# Stepwise replacements in a minibinder against XisI

Target, the bacterial XisI protein: MDRIVHYQNLIKHFFESYTSIWMAPPQPPYDIMLAFDDHHRQYMMRELGWTESRRIHRTILHVVLKNDKIWIEEDMTEDGIATYFLEQGVPRNDIVLGFQHPSMRPFTEFAVE

Starting design, a 75-residue minibinder: MDREYAWQNLKYLIKLFVKDKESARKVARRVVDELVKNDAKNDVEFVDDNGEVIVIKPVDIYVDGYPQFKVVKKQ

The two are predicted to dock like this:
């Protein structure tokens, strides 16, 4: 299997599995929206809704495949998608913590770019 | 990004050092709580799964008003 196609499948599997857990009873008052774009290699999970007084409009997960690596641009999940990738055998050097300031990435043992 | 979400990124990094997920959450919470108590002016340490001491070092760099941290192994 092509490595990029393999990574795309890993990403989508995690997003769908995590959505199932999120949507399990008791259900949150918010919608979960997935946006998968295999052509542009963008994968996003958003939380949408309202509390009594505040708009809920935020990204839970944003993953990008760029330069043959998995870029984690946003990850608000409890245990983190990076742990999942490692458990699935993705090398640390194929993962970039994109949410980290570039000057801090060398200290994470993941790829810097 | 509010204060809680800024600390979430540091918790993310800390959790990568501890395999047991419940232990990882407890270590991450303790480290962040210590940094909040000390206004991010002092290093905080924890021990990883291999027995190595990991140091969270505040740096004088701010992104969107939130402090940044180095994650290093103690020499």
């Amino acid at each position: 299997m092509d490595r990029i196609v393999h990574y795309q499948n890993l990403i989508k599997h995690f997003f769908e599995s995590y959505t199932s857990i999120w949507m399990a009873p008791p259900q949150p008052p918010y919608d979960i929206m997935l946006a998968f774009d295999d052509h542009h290699r963008q994968y996003m999970m958003r939380e949408l809704g309202w509390t009594e007084s505040r708009r809920i409009h935020r990204t839970i997960l944003h993953v990008v495949l760029k330069n043959d690596k998995i870029w984690i641009e946003e990850d608000m999940t409890e245990d983190g998608i990076a742990t999942y990738f490692l458990e699935q055998g993705v090398p640390r050097n194929d993962i970039v913590l994109g949410f980290q300031h570039p000057s801090m990435r060398p200290f994470t043992e993941f790829a810097v770019e | 990004m509010d204060r809680e979400y800024a600390w979430q990124n540091l918790k993310y990094l800390i959790k990568l050092f501890v395999k047991d997920k419940e232990s990882a959450r407890k270590v991450a919470r303790r480290v962040v709580d210590e940094l909040v108590k000390n206004d991010a002016k002092n290093d905080v340490e924890f021990v990883d799964d291999n027995g190595e001491v990991i140091v969270i070092k505040p740096v004088d760099i701010y992104v969107d008003g939130y402090p940044q941290f180095k994650v290093v192994k103690k020499q």

The site on XisI includes an acidic stretch, with Asp75, Glu78 and Asp79, and a more hydrophobic surface around Phe99, Met104, Phe107 and Phe110. The binder's first helix lies across both. Its second helix faces the acidic stretch, while loop residues and its third strand meet target Met104 and Phe107.

All structures and binding outcomes here are computational predictions, not measured results. Each step modifies the running best, initially the starting design, and replacements are carried forward only where stated.

## Step 1: N9V/Y12L

In the first helix, binder Asn9 rests against target Phe99. Binder Tyr12 lies against target Gly80, Ala82 and Phe99, and hydrogen-bonds to Asp75 and the backbone of Ile81 and Ala82. With valine and leucine, the design ranks worse. The model cannot place it reliably, perhaps because leucine cannot supply those hydrogen bonds, though either replacement could be responsible.

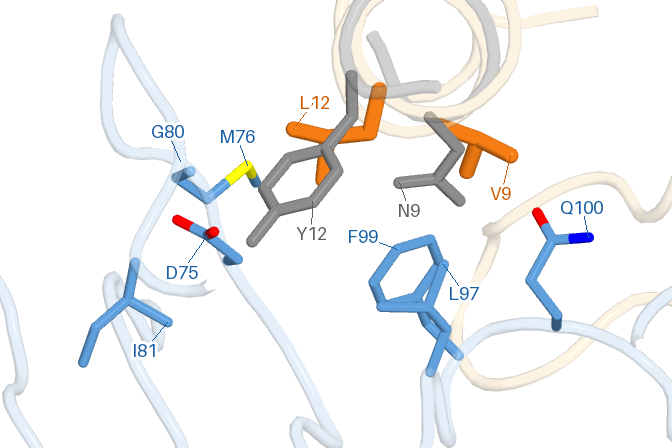
N9V/Y12L near target Asp75, Ile81 and Phe99, with old side chains gray, new ones orange and target residues blue. Dashes in these pictures mark polar contacts in a single prediction; a bond that most other predictions lack is treated as absent in the text.

## Step 2: I61L

Binder Ile61, in a loop, grazes target Ser103 and Met104. Leucine leaves predicted binding about the same. It settles against target His101, apparently an even trade.

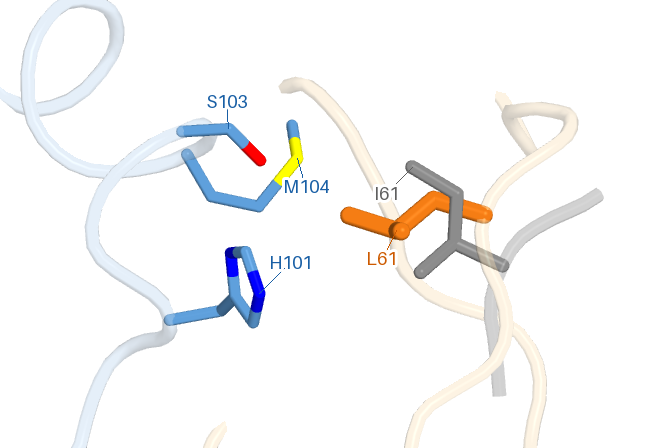
I61L beside target His101, Ser103 and Met104.

## Step 3: Y5S

Binder Tyr5, in the first helix, leans on target Met76. Serine is expected neither to help nor to hurt. It hardly reaches the methionine, which suggests that the ring's contact contributes little.

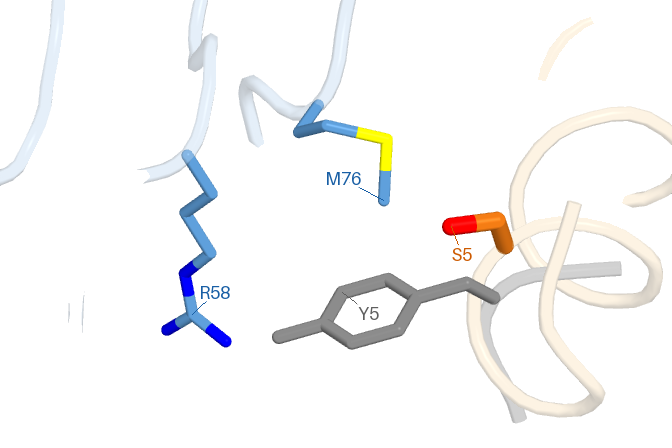
Y5S near target Arg58 and Met76.

## Step 4: Y12F/Q68R

Binder Tyr12 gives up the hydroxyl it offers around target Asp75, and binder Gln68, a loop residue against target Met104, becomes arginine. The pair is predicted to impair binding. No dependable pose emerges, and either the missing hydroxyl or the added charge could be the cause.

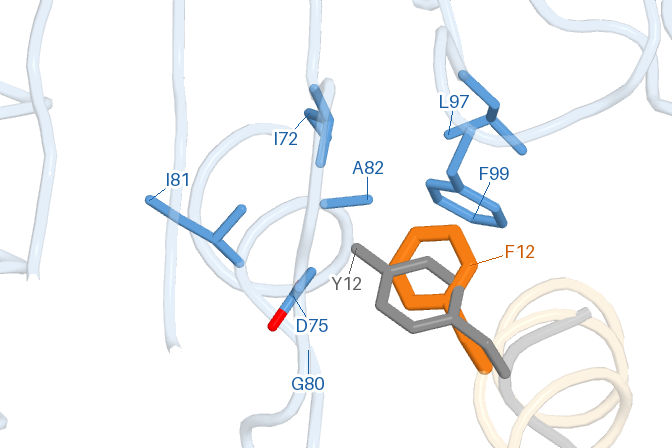
Y12F laid onto the earlier pose, among target Asp75, Ile81, Ala82 and Phe99.

## Step 5: L13R/L16R

In the first helix, binder Leu13 touches target Gln100 and Thr108, and binder Leu16 touches target Phe110. With both as arginine, the design ranks about level.

Binder Arg13 only brushes the surface, while binder Arg16 hydrogen-bonds to the backbone of target Phe107. The binder shifts, so its Gln8 gains a hydrogen bond to the backbone of target Asp75 and its Asn9 leaves target Phe99. Gains and losses may cancel.

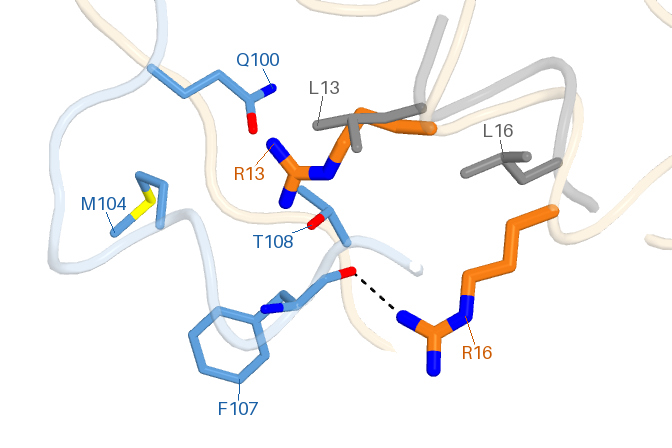
L13R/L16R near target Gln100, Phe107 and Thr108, with the old binder laid onto the new pose.

## Step 6: Y12Q/R25Q

Glutamine replaces both binder Tyr12, seated by target Asp75 and Phe99, and binder Arg25, which forms salt bridges from the second helix to target Glu78 and Asp79. By the model, this design is less likely to bind. Its placement is uncertain, plausibly because ring packing and charge pairing disappear together.

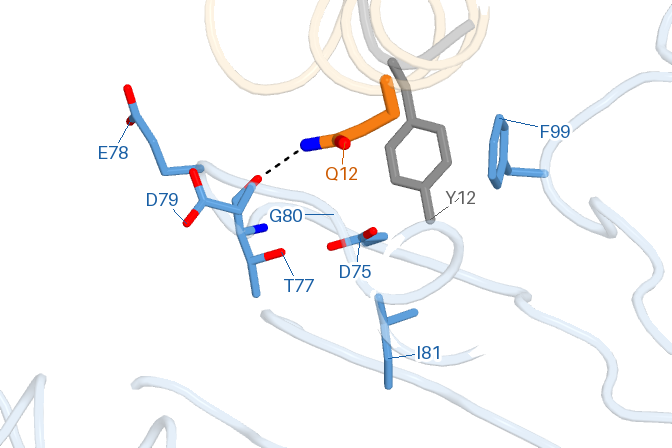
Y12Q with target Asp75, Gly80, Ile81 and Phe99.

## Step 7: Q8E/R25E

Binder Gln8, in the first helix, skims target Met76 and Thr77, while binder Arg25 pairs with target Glu78 and Asp79. Glutamate at both positions is expected to hurt. The model finds no convincing complex. Repulsion from the acidic stretch is a likely reason, and could involve either position.

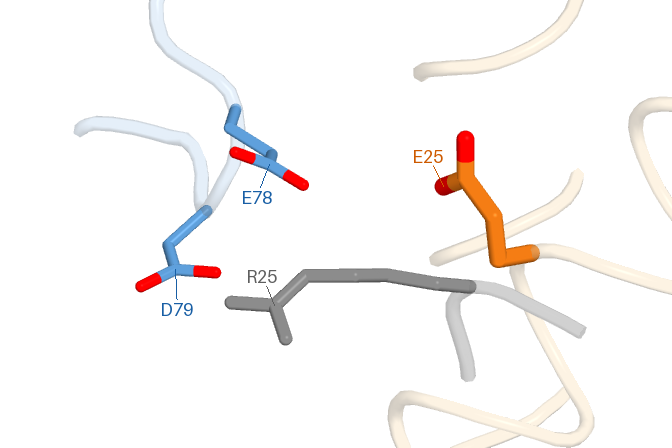
R25E beside target Glu78 and Asp79.

## Step 8: Y12F

This replacement removes only the hydroxyl of binder Tyr12, the residue bonded to target Asp75, Ile81 and Ala82. The design ranks worse. It has no reliable pose despite keeping the ring, which suggests that the hydroxyl's hydrogen bonds help seat the helix. This loss alone could account for step 4.

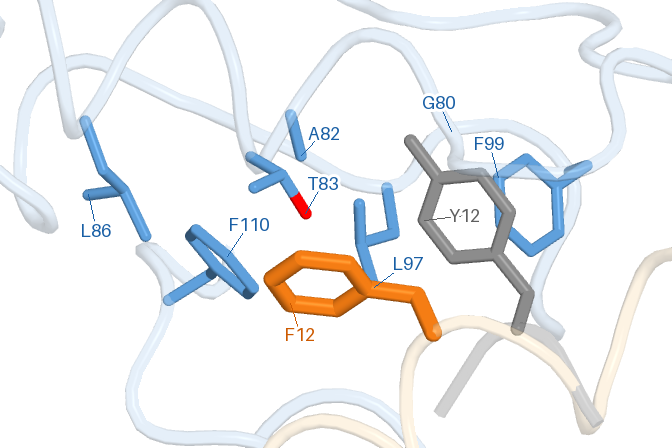
Y12F among target Gly80, Ala82, Leu97 and Phe99.

## Step 9: K21N/Q68L

Binder Lys21, in the second helix, lies against target Asp79, and binder Gln68 against target Met104. Asparagine and leucine make little difference to predicted binding.

Binder Asn21 has no lasting contact, while binder Leu68 meets target His101 and Met104. The pose moves, engaging binder Gln8 with target Asp75 and Phe99 but parting binder Leu16 from target Phe110, among other exchanges that seem to balance.

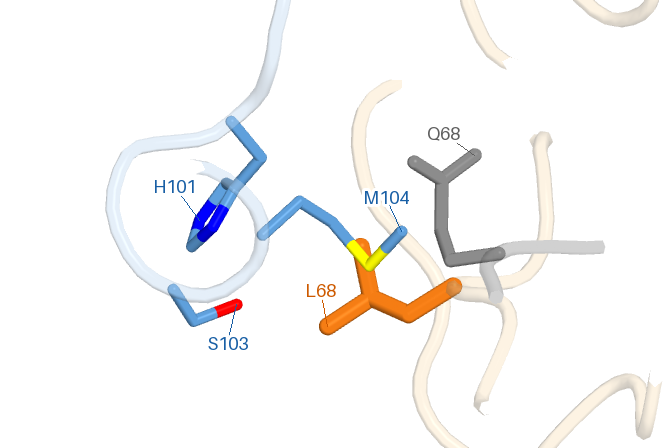
Q68L near target His101, Ser103 and Met104.

## Step 10: Y12H/F69K

Histidine replaces binder Tyr12, the partner of target Asp75, and lysine replaces binder Phe69, a third-strand residue that just reaches target Met104. Together they are predicted to impair binding. No clear arrangement results. Histidine may be too short for tyrosine's hydrogen bonds, and the lysine may add its own cost.

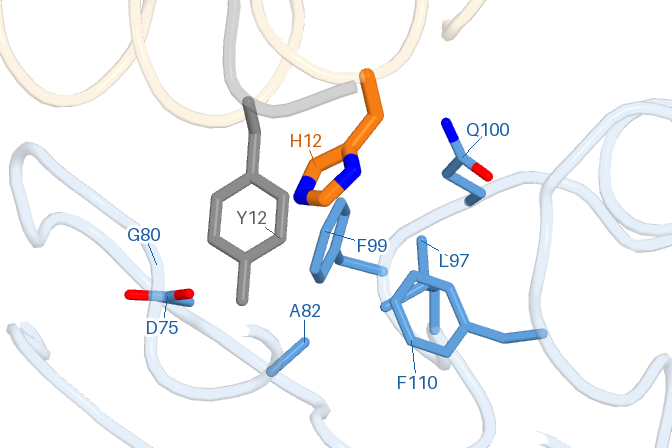
Y12H with target Asp75, Ala82 and Phe99.

## Step 11: D39N

Binder Asp39 sits in a loop without persistent target contact. With asparagine, the design ranks far better and becomes the running best.

The new residue has no lasting contact either, but the binder repositions. Its Glu4 forms a salt bridge with target Arg58, its Trp7 meets target Glu78, and its Gln8 hydrogen-bonds to the backbone of target Asp75. Binder Tyr5, Lys15 and Leu16 lose earlier contacts. Removing a negative charge may suit an acidic site, but local contacts do not explain the gain.

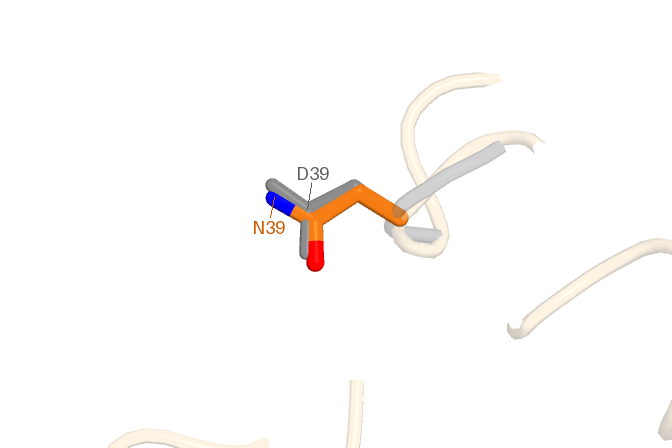
D39N with the old binder laid onto the new pose and no target residue close enough to draw.

## Step 12: W7N/L13Y

In the first helix, binder Trp7 lies on target Glu78 and hydrogen-bonds to its backbone, while binder Leu13 now only grazes target Phe107 and Thr108. The replacements are predicted to improve binding, and both are carried forward.

Binder Tyr13 covers those same target residues and hydrogen-bonds to target Gln100. Binder Asn7 makes only light contact, and binder Glu4 and Lys15 lose polar interactions. The tyrosine's fuller fit is a plausible reason, but neither replacement is tested alone.

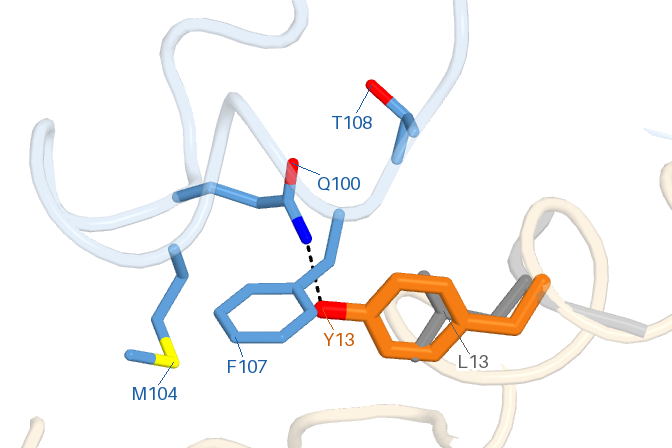
L13Y beside target Gln100, Phe107 and Thr108.

## Step 13: Y13H/K21I

Binder Tyr13 engages target Gln100, Phe107 and Thr108, and binder Lys21 now forms a salt bridge with target Glu87. Histidine and isoleucine make the design far less likely to bind, by the model. It has no trustworthy pose, possibly reflecting the shorter ring, the lost charge or both.

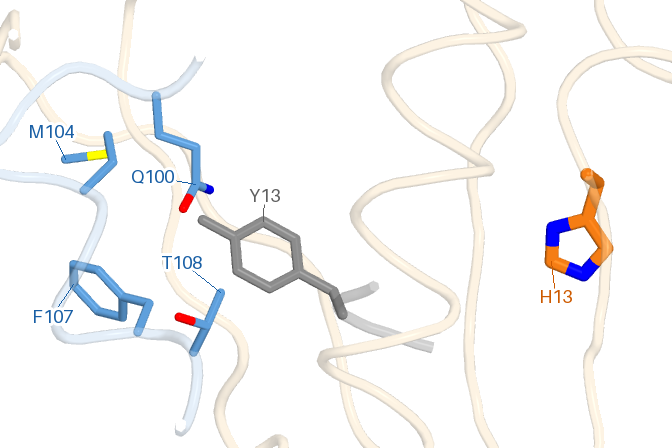
Y13H laid onto the earlier pose, near target Gln100, Phe107 and Thr108.

## Step 14: Q8N

Binder Gln8 hydrogen-bonds to the backbone of target Asp75 and rests against target Phe99. Shortening it to asparagine is expected to hurt greatly.

Binder Asn8 touches target Met76 instead, probably because its amide no longer reaches the backbone. Elsewhere, binder Lys21 switches from target Glu87 to Asp79, and contacts regained by binder Glu4 and Lys15 do not appear to compensate.

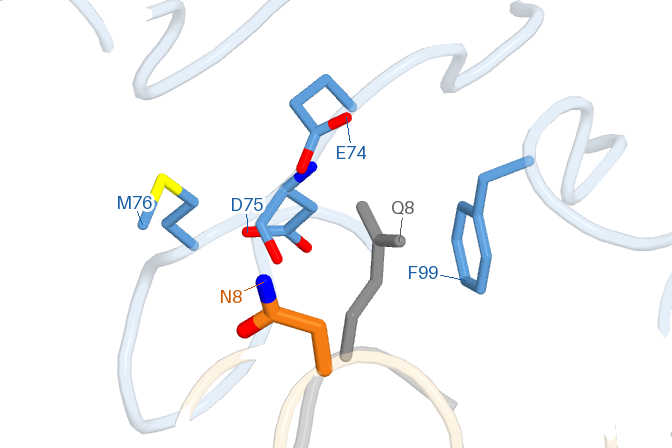
Q8N with target Asp75, Met76 and Phe99.

## Step 15: K21H

Histidine replaces binder Lys21, the salt-bridge partner of target Glu87. The ranking is essentially unchanged. Binder His21 merely brushes target Thr83, so the bridge looks dispensable, and its loss alone is unlikely to explain step 13.

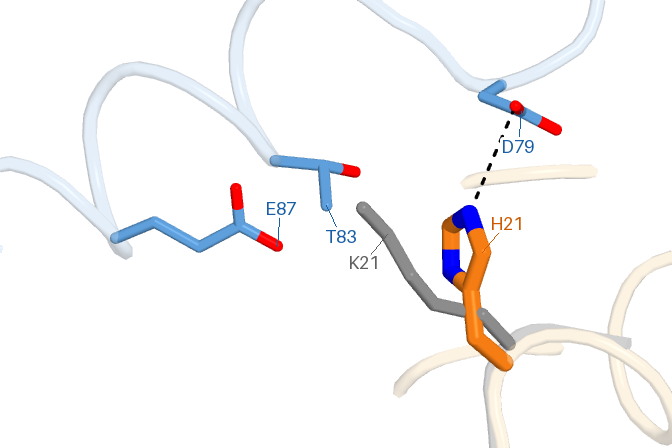
K21H near target Asp79, Thr83 and Glu87.

## Step 16: Q8P/Y12F

Binder Gln8 and Tyr12 both hydrogen-bond to target Asp75 and touch target Phe99. With proline and phenylalanine, the design ranks far worse. The model cannot settle on a pose. Neither new side chain can make those bonds, and proline may also distort the helix.

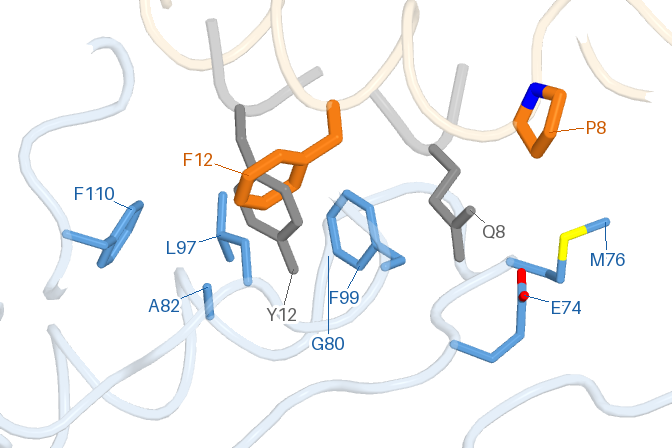
Q8P/Y12F among target Met76, Ala82, Leu97 and Phe99.

## Step 17: L16M/V71Y

Binder Leu16 now rests on target Thr108 and Glu109, while binder Val71, in the third strand, scarcely reaches target Phe107. The pair is expected to help, and both replacements join the running best.

Binder Met16 keeps the leucine's partners. Binder Tyr71 lies against target Phe107 and hydrogen-bonds to its backbone, which may secure this edge of the interface. Binder Glu4 and Lys15 regain polar contacts, while binder Tyr13 leaves target Thr108.

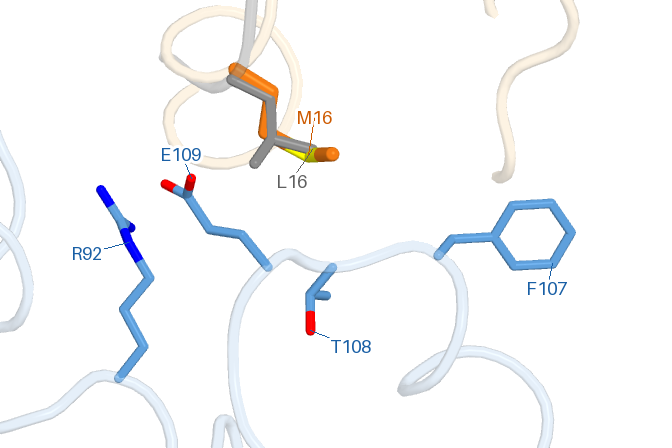
L16M beside target Phe107, Thr108 and Glu109.

## Step 18: Y12K/K70R

Binder Tyr12 holds its hydrogen bonds while nestled against target Leu97, Phe99 and Phe110, and binder Lys70, in the third strand, lies along target Phe107. Lysine and arginine are predicted to impair binding severely. No credible pose remains. A flexible, charged chain probably suits the tyrosine's pocket poorly, though the arginine's effect is not separated.

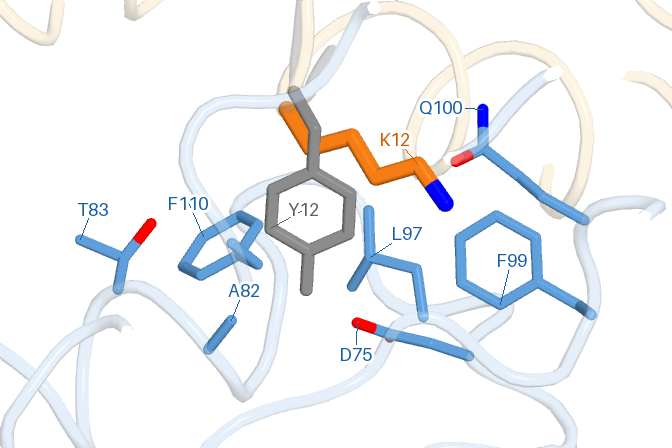
Y12K laid onto the earlier pose, among target Asp75, Leu97, Phe99 and Phe110.

## Step 19: M16L

Binder Met16, against target Thr108 and Glu109, returns to leucine. By the model, the design is about as likely to bind, so the running best keeps methionine. The leucine still touches target Glu109. Since this variant retains binder Tyr71, the gain in step 17 appears to come mainly from V71Y.

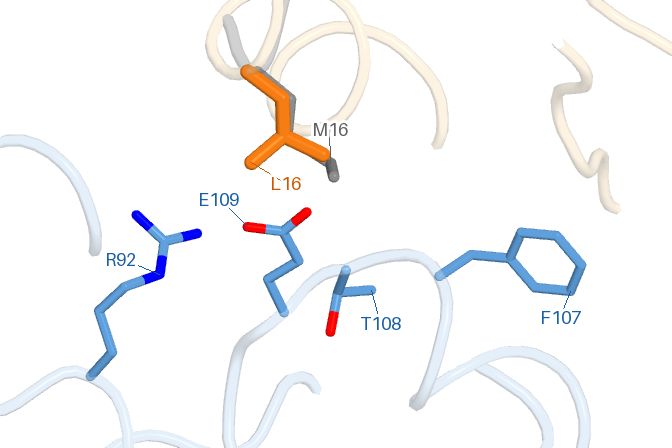
M16L near target Phe107, Thr108 and Glu109.

## The overall best: W7N/L13Y/L16M/D39N/V71Y

This design ranks far better than the start, and its interface is modelled with confidence: MDREYANQNLKYYIKMFVKDKESARKVARRVVDELVKNNAKNDVEFVDDNGEVIVIKPVDIYVDGYPQFKYVKKQ

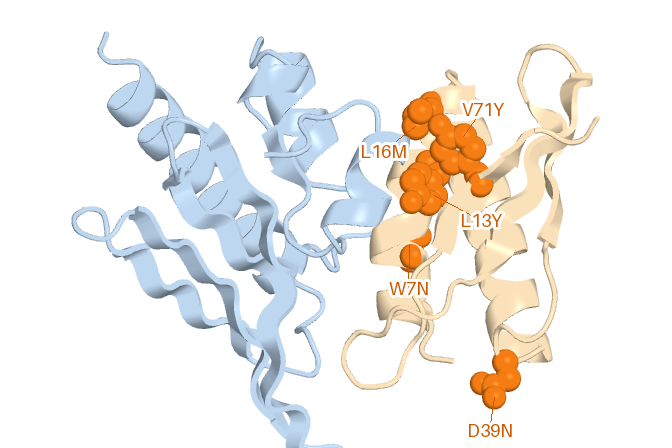
The final complex, with the target pale blue, the binder pale orange and side chains that differ from the start as orange spheres.

## What XisI wants from a binder

The predictions favor a first helix anchored by binder Tyr12, with its ring against target Leu97, Phe99 and Phe110 and hydrogen bonds to target Asp75, Ile81 and Ala82. Every variant lacking this tyrosine ranks worse, even with only the hydroxyl removed. Binder position 8 favors glutamine, whose amide reaches the backbone of target Asp75.

Around target Phe107, the predictions favor rings that can also hydrogen-bond: binder Tyr71 and, less certainly, Tyr13, which arrives together with Asn7. The acidic stretch is met by positive side chains, binder Lys11, Lys15, Arg25 and Arg29, although none is tested alone. Away from direct contact, binder position 39 strongly favors asparagine over aspartate.

Binder positions 5, 16, 21 and 61 tolerate the single replacements tried. The changes to avoid, by the model, are replacing binder Tyr12, shortening binder Gln8 and, on the evidence of a paired replacement, facing the target's acidic stretch with glutamates.